# Substitutions at the interface of a minibinder against an anti-sigma factor antagonist

The target is an anti-sigma factor antagonist from *Streptomyces*, and the binder is a 94-residue minibinder.

Target sequence: MVERTVDTAMHTYTVGDQFVLALRGELDLALALTLQPVMGEALPPRPGTVVVNLCQVSFMDCSGLALLCRLRERVNDRGGRLMLLSPRPVVRRLLRLAPLDERFVVIDRLLPARTLN

Starting design, the first current lead: GRLVLAPYVTIVKKPDGEIKLLIELTLFEDESDSDDIEFDPDNSTRKYFLIIIKDGKIKVYELTREEYKETFIDMIENLEDGLLGSYESLIELN

The two are predicted to dock like this:
Amino acid sequence: MVERTVDTAMHTYTVGDQFVLALRGELDLALALTLQPVMGEALPPRPGTVVVNLCQVSFMDCSGLALLCRLRERVNDRGGRLMLLSPRPVVRRLLRLAPLDERFVVIDRLLPARTLN
Amino acid sequence: GRLVLAPYVTIVKKPDGEIKLLIELTLFEDESDSDDIEFDPDNSTRKYFLIIIKDGKIKVYELTREEYKETFIDMIENLEDGLLGSYESLIELN
Repeated sequence: MVERTVDTAMHTYTVGDQFVLALRGELDLALALTLQPVMGEALPPRPGTVVVNLCQVSFMDCSGLALLCRLRERVNDRGGRLMLLSPRPVVRRLLRLAPLDERFVVIDRLLPARTLN
Repeated sequence: GRLVLAPYVTIVKKPDGEIKLLIELTLFEDESDSDDIEFDPDNSTRKYFLIIIKDGKIKVYELTREEYKETFIDMIENLEDGLLGSYESLIELN
């Protein structure tokens, strides 16, 4: 069976009204180029909270950060909000370089399904 | 198909004048018929370089992918009061 990079690097699920986009591996230029054309199509038309699960991302450079910024912009344009889940320390260091008013919201665990926003 | 070069450059400039350019060059063939270039990671070649410019001298290193990742992390961890920039492009060669 031939497995496409998108299928191995990204999968989606929901917890309550939270839409989770889980990424795996190294979020570099190659993965960013692979995901950019399909990432907006993966979003529901009316997203509430979108969570990008980074716990299986082992490395991220500035091209990966740019991908996340573009995703946040698309989520915001659809009236939602974007949060990042469980970035590893190596990724967290890069995320902290953003200006304070453009930093991502980072969480360490998903909200329970019955939690009100 | 179209032969495409995708350079990506991370730039750090330190207050003492040192500049580091961390370079990823991705060469791939786009076999799509569309006006938009489509990337296929399974049909690509990647090369990595570090250029250090300091005191009028230029040093160039070819890196493995693991050395690229370690170098990026080091550049971020030691940024302090430096400036971080980046450059990216998609260049059709034929």

All structures and effects described here are computed by a prediction model, not measured, and may not reflect real binding.

## 1. Lys69Arg, Phe72Tyr and Ile76Lys

The first candidate changes three residues on helix 1 of the binder. In the starting design, Lys69 lies against target Glu26 and Phe59 and forms a salt bridge with Glu26. Phe72 touches target Phe59, Asp61, Cys62 and Leu94, and Ile76 sits against Leu94 and Leu97.

The candidate is predicted to bind far worse, and the current lead stays. The model settles on no reliable docked arrangement, so there are no new contacts to read. One plausible contributor is Lys76, whose charge suits the two target leucines poorly.

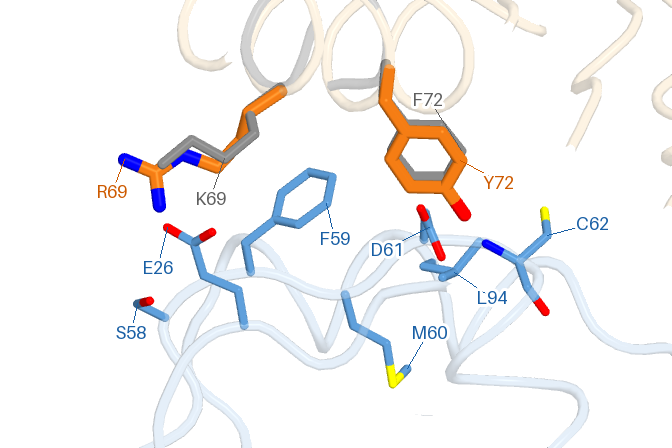
Phe72Tyr and Lys69Arg laid onto the earlier design's pose, near target Glu26, Phe59, Asp61, Cys62 and Leu94; old side chains are gray, new ones orange and target residues blue. Throughout, dashed lines are the polar contacts of just the one model drawn; the description keeps to bonds found in a majority of the models.

## 2. Phe39Tyr, Phe72Ile and Ile73Phe

This candidate alters one loop residue and two helix 1 neighbors. Phe39 covers target Ala30, Leu33 and Thr34. Phe72 has the contacts described above, and Ile73 touches target Phe59 and Val90.

The combination strongly underperforms in silico, and the lead is unchanged. Tyr39 keeps all three of its predecessor's contacts, and Phe73 adds Leu94 to its own. Ile72, however, retains only Phe59, and the binder's Tyr8 loses its hydrogen bond to the backbone of target Ser63. The smaller, non-aromatic side chain at position 72 probably fills its site less well.

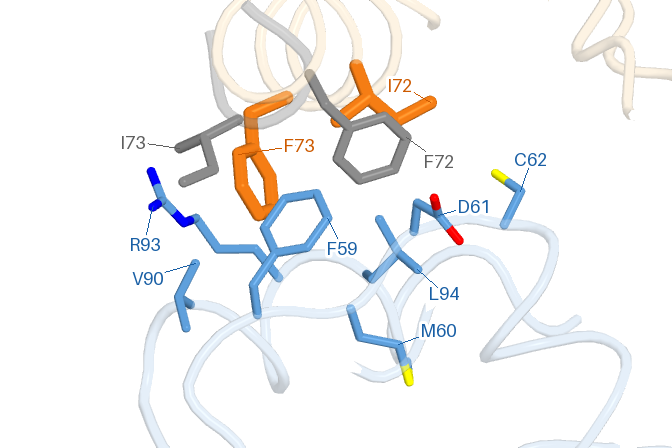
Phe72Ile and Ile73Phe beside target Phe59, Asp61, Cys62, Val90 and Leu94.

## 3. Phe39Ala, Arg65Lys and Glu88Asn

Here Phe39, the loop residue over target Ala30, Leu33 and Thr34, is cut back to alanine. On helix 1, Arg65 forms salt bridges with target Glu26 and Asp28. Glu88, on strand 5, has only marginal contact with target Leu29 and Arg70.

The set is predicted to be damaging, though less severely than the two before it, and is not carried forward. Ala39 still meets Leu33, and its backbone hydrogen-bonds to Thr34. Lys65 keeps the salt bridge with Glu26 but not the one with Asp28, and Asn88 makes no lasting contact. Alanine is likely too small to replace the surface that phenylalanine covers.

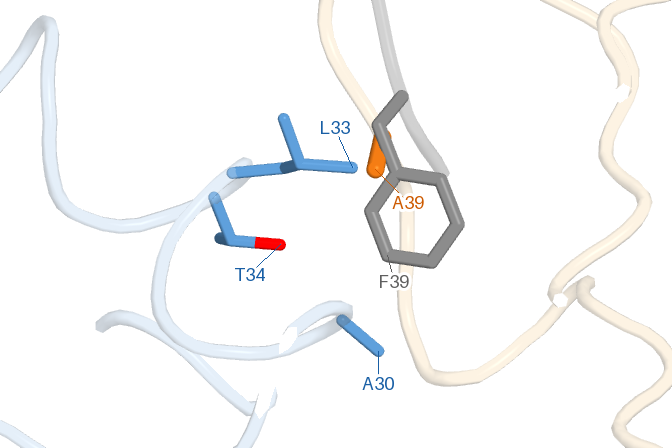
Phe39Ala beside target Ala30, Leu33 and Thr34.

## 4. Tyr8Gln, Lys69Ser and Phe72Tyr

Tyr8, on strand 1, touches target Leu29, Cys62 and Ser63, and its side chain hydrogen-bonds to the backbone of Ser63. Lys69 pairs with target Glu26, and Phe72 fills the site formed by Phe59, Asp61, Cys62 and Leu94.

The modelled interaction becomes much weaker, so the current lead remains in place. The prediction gives no dependable pose and cannot show what the new side chains do. Serine at position 69 has no positive charge to set against Glu26, which may be part of the problem.

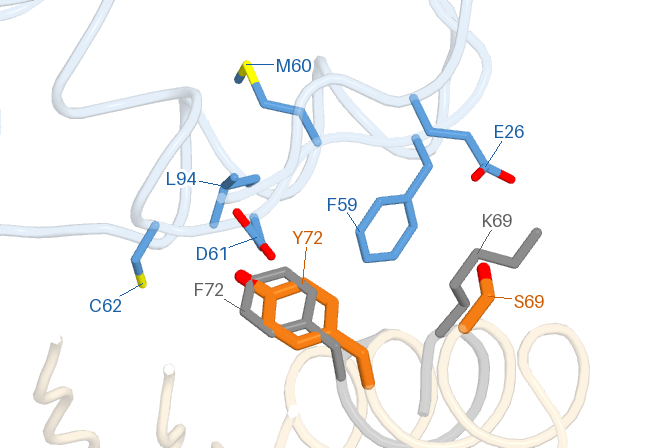
Phe72Tyr and Lys69Ser near target Glu26, Phe59, Asp61, Cys62 and Leu94.

## 5. Arg46Leu, Lys69Glu and Leu79Phe

Arg46, on strand 3, only grazes target Ala30. Lys69 makes its salt bridge with Glu26 and also rests on Phe59, while Leu79, in a loop, touches target Leu97.

Together these substitutions are expected to reduce affinity sharply, and none is kept. Once more the binder has no trustworthy placement on the target. Lys69Glu reverses a charge, putting an acidic group where the lead faces the acidic Glu26, so repulsion is a reasonable suspicion.

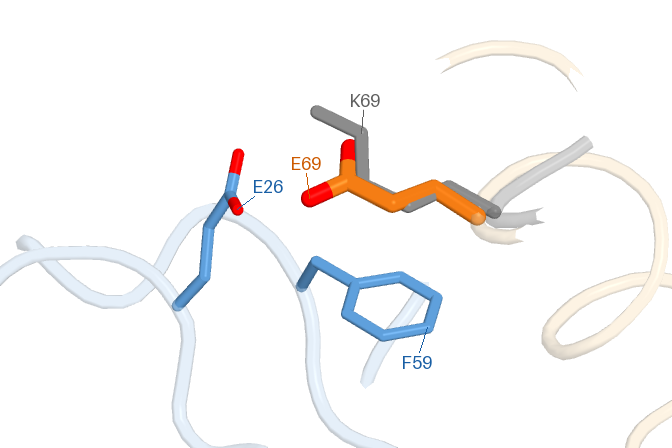
Lys69Glu laid onto the earlier design's pose, beside target Glu26 and Phe59.

## 6. Phe39Met, Lys69Tyr and Glu88Tyr

Phe39 is the loop residue over target Ala30, Leu33 and Thr34, Lys69 the helix residue paired with Glu26, and Glu88 the strand 5 residue at the edge of Leu29 and Arg70.

This candidate is predicted to bind far worse than the current lead, which stands. The model offers no clear pose, leaving the individual effects unresolved. Tyrosine can supply an aromatic surface near Phe59 but not the positive charge that Lys69 presents to Glu26, a loss that may matter.

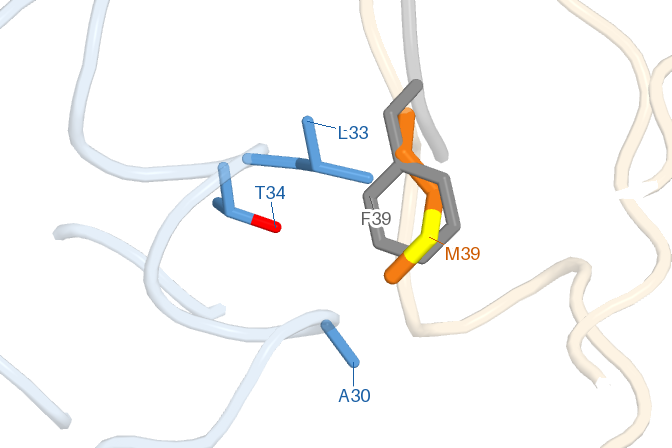
Phe39Met beside target Ala30, Leu33 and Thr34.

## 7. Arg65Val, Phe72Glu and Leu84Asn

Two of these changes are on helix 1: Arg65, with its salt bridges to target Glu26 and Asp28, and Phe72, surrounded by Phe59, Asp61, Cys62 and Leu94. The third, Leu84 on strand 5, lies against target Cys62.

The outcome is a large predicted loss, and the lead does not change. No reliable interface is modelled. Glu72 would bring a negative charge to a largely apolar site that also contains the acidic Asp61, a likely source of trouble, although the other two substitutions may contribute.

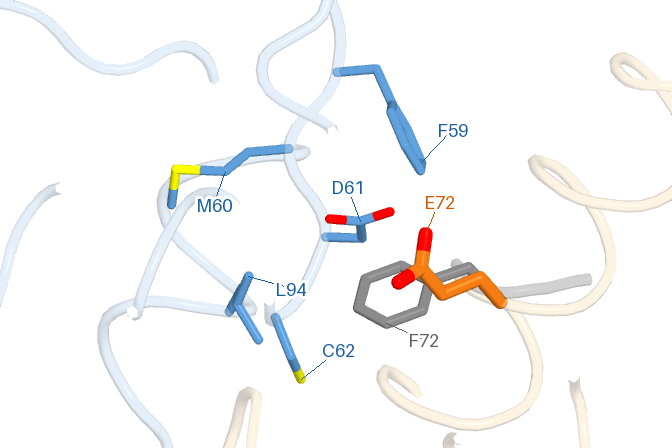
Phe72Glu laid onto the earlier design's pose, near target Phe59, Asp61, Cys62 and Leu94.

## 8. Phe39Ser, Asp42Leu and Lys69His

Phe39 again covers target Ala30, Leu33 and Thr34. Nearby in the loop, Asp42 makes slight contact with target Thr5. Lys69 rests on Glu26 and Phe59 and bridges to Glu26.

In silico, the candidate falls far below the current lead and is set aside. Leu42 now sits against Thr5, but Ser39 holds no steady contact with the target. His69 still touches Glu26 and Phe59, without the salt bridge. A small, polar serine probably cannot replace the broad apolar contact of phenylalanine.

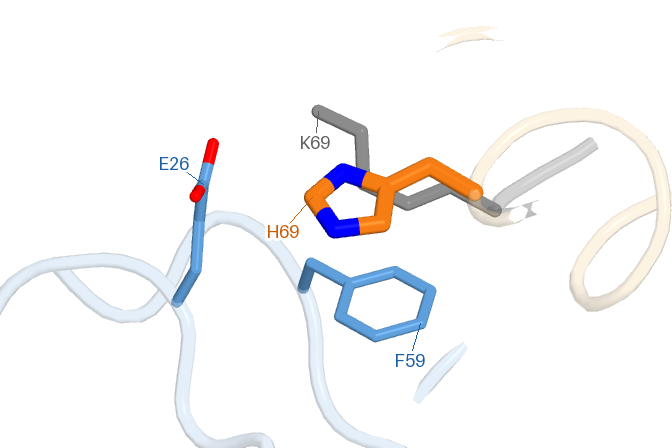
Lys69His beside target Glu26 and Phe59.

## 9. Ala6Val, Tyr8Asn and Phe39Tyr

Ala6, on strand 1, only skims target Leu29. Tyr8, on the same strand, touches Leu29, Cys62 and Ser63 and hydrogen-bonds to the backbone of Ser63. Phe39 makes its usual contacts with Ala30, Leu33 and Thr34.

This combination is predicted to bind better, and all three substitutions enter the new current lead. Val6 now rests firmly on Leu29. Asn8 gives up the wider contacts of tyrosine but hydrogen-bonds to Ser63, and Tyr39 keeps Ala30 and Leu33. Elsewhere, the binder's Ser86 meets Cys62 and its Glu88 hydrogen-bonds to Ser63. The extra apolar surface of Val6 against Leu29 may help, but the three effects cannot be separated.

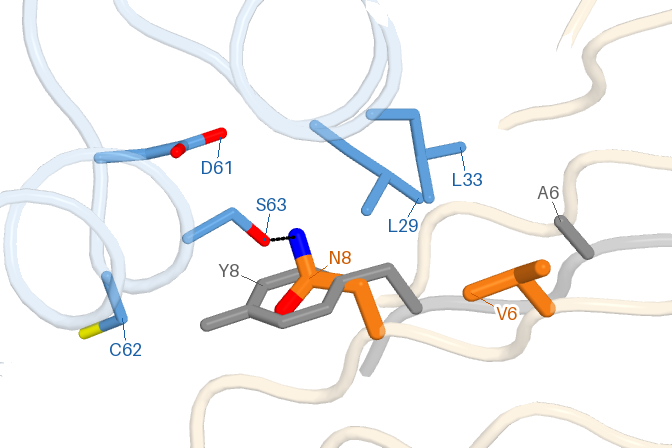
Tyr8Asn and Ala6Val near target Leu29, Cys62 and Ser63.

## 10. Glu24Gln, Thr26Ile and Asp42Glu

In the updated lead, Glu24 on strand 2 lies against target Leu29, with its negative charge close to that of Asp61. Thr26, on the same strand, has little contact with Leu29, and Asp42 has no steady partner.

The modelled interaction gets stronger again, so these three substitutions join the earlier three in the current lead. Gln24 stays on Leu29 and hydrogen-bonds to Asp61 and Ser63. Ile26 reaches Leu29, Ala30 and Leu33, while Glu42 remains without a steady contact. A neutral side chain beside Asp61 and a more apolar one beside the leucines are both plausible contributors.

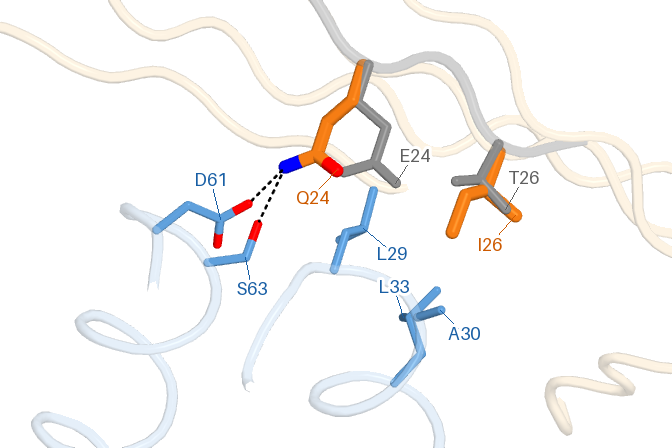
Glu24Gln and Thr26Ile near target Leu29, Ala30, Leu33, Asp61 and Ser63.

## 11. Phe72Tyr, Ile76Thr and Ser86Arg

Phe72 retains its contacts with target Phe59, Asp61, Cys62 and Leu94. Ile76 touches Arg93, Leu94 and Leu97, and its backbone hydrogen-bonds to Arg93. Ser86, on strand 5, meets Cys62.

The candidate is expected to reduce affinity, and the lead is retained. Tyr72 gains a side-chain hydrogen bond to the backbone of Cys62 and keeps most of its other contacts. Thr76 holds only Leu97, and Arg86 still touches Cys62. The shorter, more polar threonine probably serves the apolar end of the site less well.

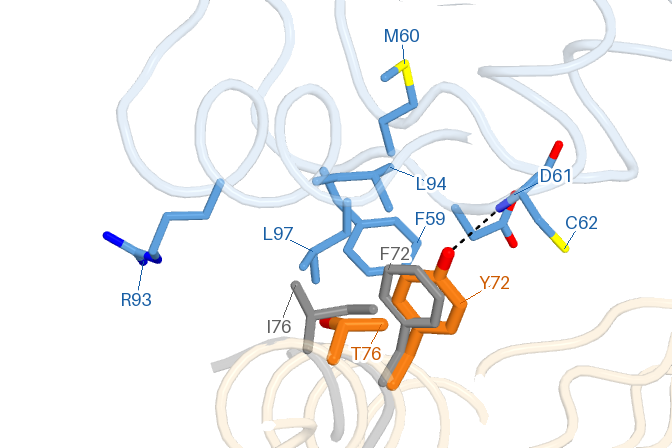
Phe72Tyr and Ile76Thr near target Phe59, Asp61, Cys62, Arg93, Leu94 and Leu97.

## 12. Lys69His, Ile76Glu and Ser86Phe

Lys69 bridges to target Glu26 and touches Phe59. Ile76 lies along Arg93, Leu94 and Leu97, with its backbone bonded to Arg93, and Ser86 meets Cys62.

The set is predicted to be severely damaging and is rejected. Glu76 does form a salt bridge with Arg93, and its side chain hydrogen-bonds to the backbone of Leu94, but contact with Leu97 disappears. His69 loses the salt bridge with Glu26, and Phe86 adds contact with Ser63. The new charge pair at position 76 evidently does not offset the candidate's other changes; losing the one at position 69 may weigh against it.

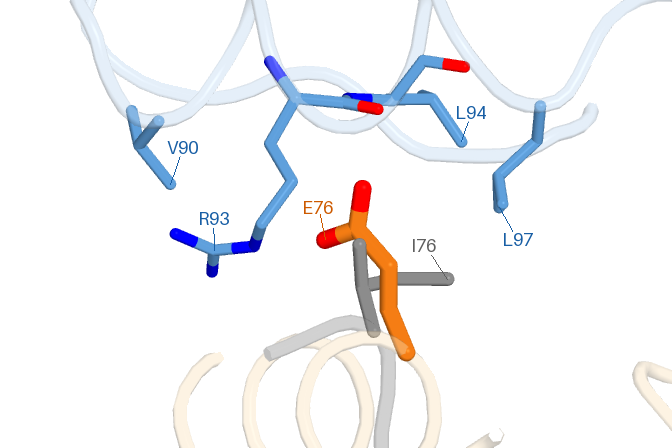
Ile76Glu beside target Val90, Arg93, Leu94 and Leu97.

## 13. Val6Ile, Tyr39Ser and Pro41Phe

In the current lead, Val6 rests on target Leu29, Tyr39 covers Ala30 and Leu33, and Pro41, in the same loop as Tyr39, only brushes Val2.

The candidate underperforms in silico, leaving the lead as it was. Ile6 touches both Leu29 and Leu33, and Phe41 reaches Leu33 and Thr34. Ser39, by contrast, has no steady contact, and the binder's Ile26 loses Leu33. The gains at positions 6 and 41 seem not to make up for the missing aromatic side chain at position 39.

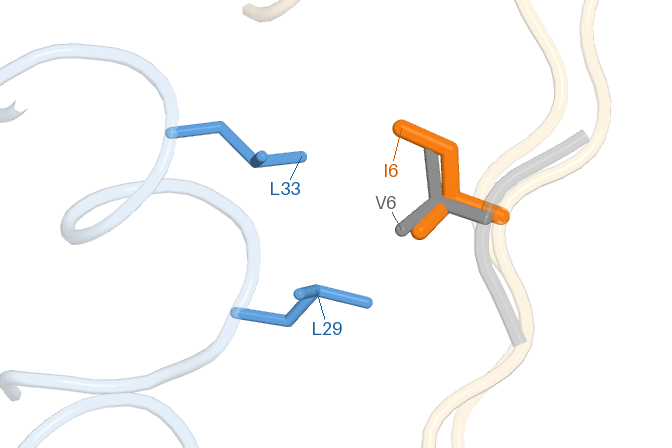
Val6Ile beside target Leu29 and Leu33.

## 14. Val6Arg, Lys13Pro and Leu79Ala

Val6 sits on target Leu29, Lys13 elsewhere on strand 1 has no steady contact, and the loop residue Leu79 touches Leu97.

This candidate is predicted to bind worse, and its substitutions are dropped. Arg6 contacts Leu33 instead of Leu29, while Ile26 loses Leu33. Pro13 remains without a partner. Ala79 still touches Leu97 and adds a backbone hydrogen bond to Arg93. A charged side chain is probably a poor match for the leucines near position 6.

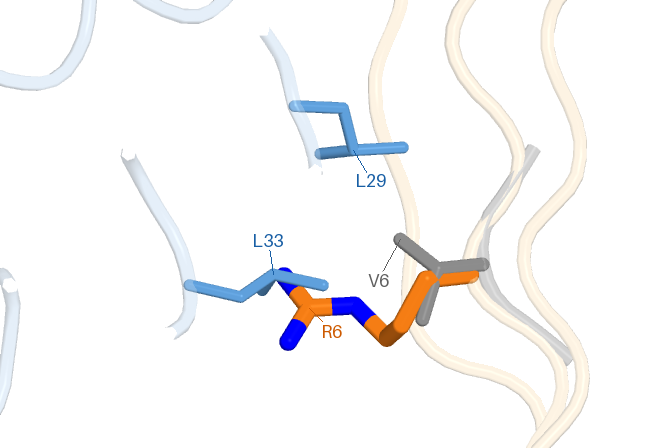
Val6Arg beside target Leu29 and Leu33.

## 15. Asn8His, Tyr39Ile and Ile73Met

Asn8 hydrogen-bonds to target Ser63, Tyr39 covers Ala30 and Leu33, and Ile73 on helix 1 touches Phe59 and Val90.

The modelled interaction gets weaker, so the current lead holds. His8 keeps the bond to Ser63 and adds contacts with Leu29, Cys62 and Ser63. Met73 reproduces the contacts of isoleucine, but Ile39 keeps only Leu33. The binder's Ile26 also loses Leu33, and Glu88 its hydrogen bond to Ser63. With gains and losses on both sides, the contacts do not clearly explain the result.

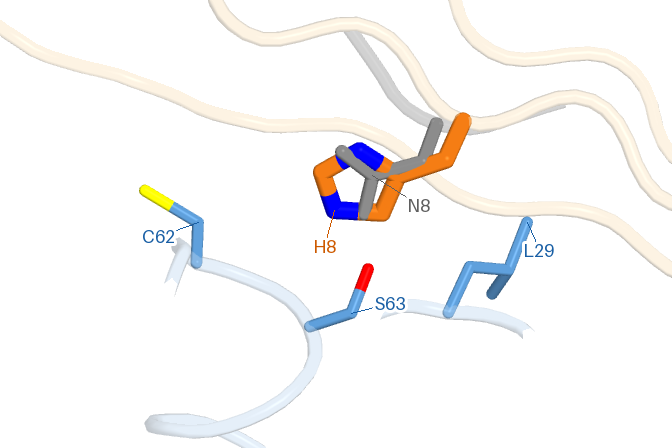
Asn8His near target Leu29, Cys62 and Ser63.

## 16. Asp36Glu, Leu50Tyr and Arg65Tyr

Asp36, in a loop, and Leu50, on strand 3, have no steady contact with the target. Arg65 forms salt bridges with target Glu26 and Asp28.

The combination is predicted to be tolerated, with essentially no change, and the current lead is kept. Glu36 and Tyr50 remain without partners. Tyr65 hydrogen-bonds to both Glu26 and Asp28 and rests on Glu26. These polar contacts may compensate for the lost positive charge.

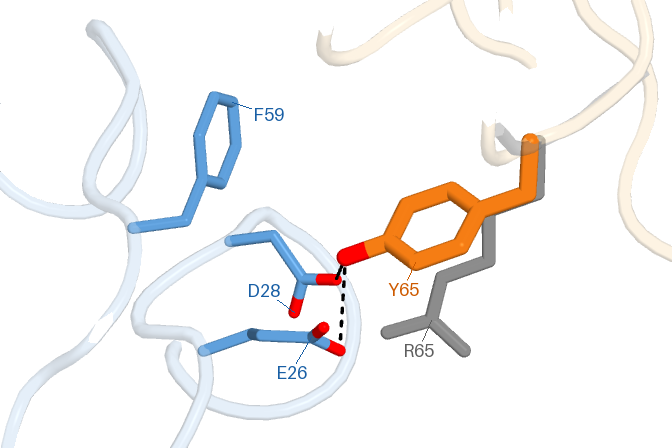
Arg65Tyr near target Glu26, Asp28 and Phe59.

## The final design

The best design overall is the tenth candidate, which carries Ala6Val, Tyr8Asn, Glu24Gln, Thr26Ile, Phe39Tyr and Asp42Glu. It is predicted to bind far better than the starting design.

Final sequence: GRLVLVPNVTIVKKPDGEIKLLIQLILFEDESDSDDIEYDPENSTRKYFLIIIKDGKIKVYELTREEYKETFIDMIENLEDGLLGSYESLIELN

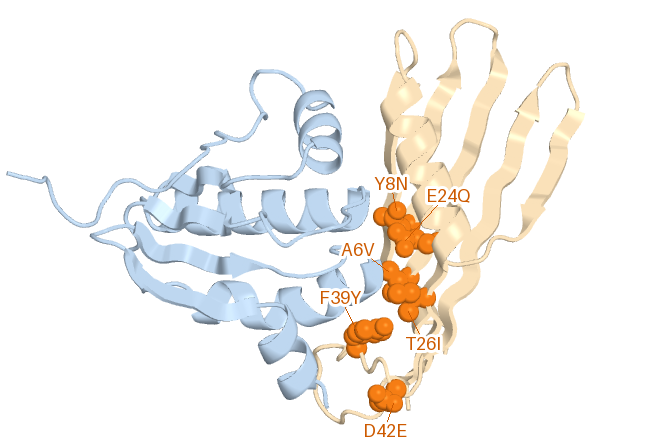
The whole final complex, with the target in pale blue, the binder in pale orange and the side chains that differ from the start as orange spheres.

## What this target wants from a binder

The predictions favor an apolar helix face flanked by positive charge. Position 72 suits phenylalanine, set among target Phe59, Cys62 and Leu94; tyrosine, isoleucine and glutamate there all appear in weaker candidates. Position 76 calls for an apolar side chain such as isoleucine near Leu94 and Leu97, since lysine, glutamate and threonine all accompany losses. At position 73, isoleucine remains the best supported choice.

Lysine at position 69 faces Glu26, and every candidate that replaces it, even with arginine, is predicted to be much worse. Position 65 also faces acidic residues, Glu26 and Asp28, but appears more flexible: tyrosine is tolerated there.

On the strands, modest apolar side chains at positions 6 and 26 suit Leu29 and its neighbors, whereas arginine at position 6 comes with a loss. Asparagine at position 8 and neutral glutamine at position 24 offer hydrogen bonds around Ser63 and Asp61. In the loop, position 39 favors an aromatic side chain over Ala30 and Leu33; alanine, serine, methionine and isoleucine all occur in weaker candidates.

The main things to avoid are acidic groups facing Glu26 or Asp61, and small or polar replacements at the apolar contacts. Because every candidate combines three substitutions, these remain predicted preferences, not isolated effects.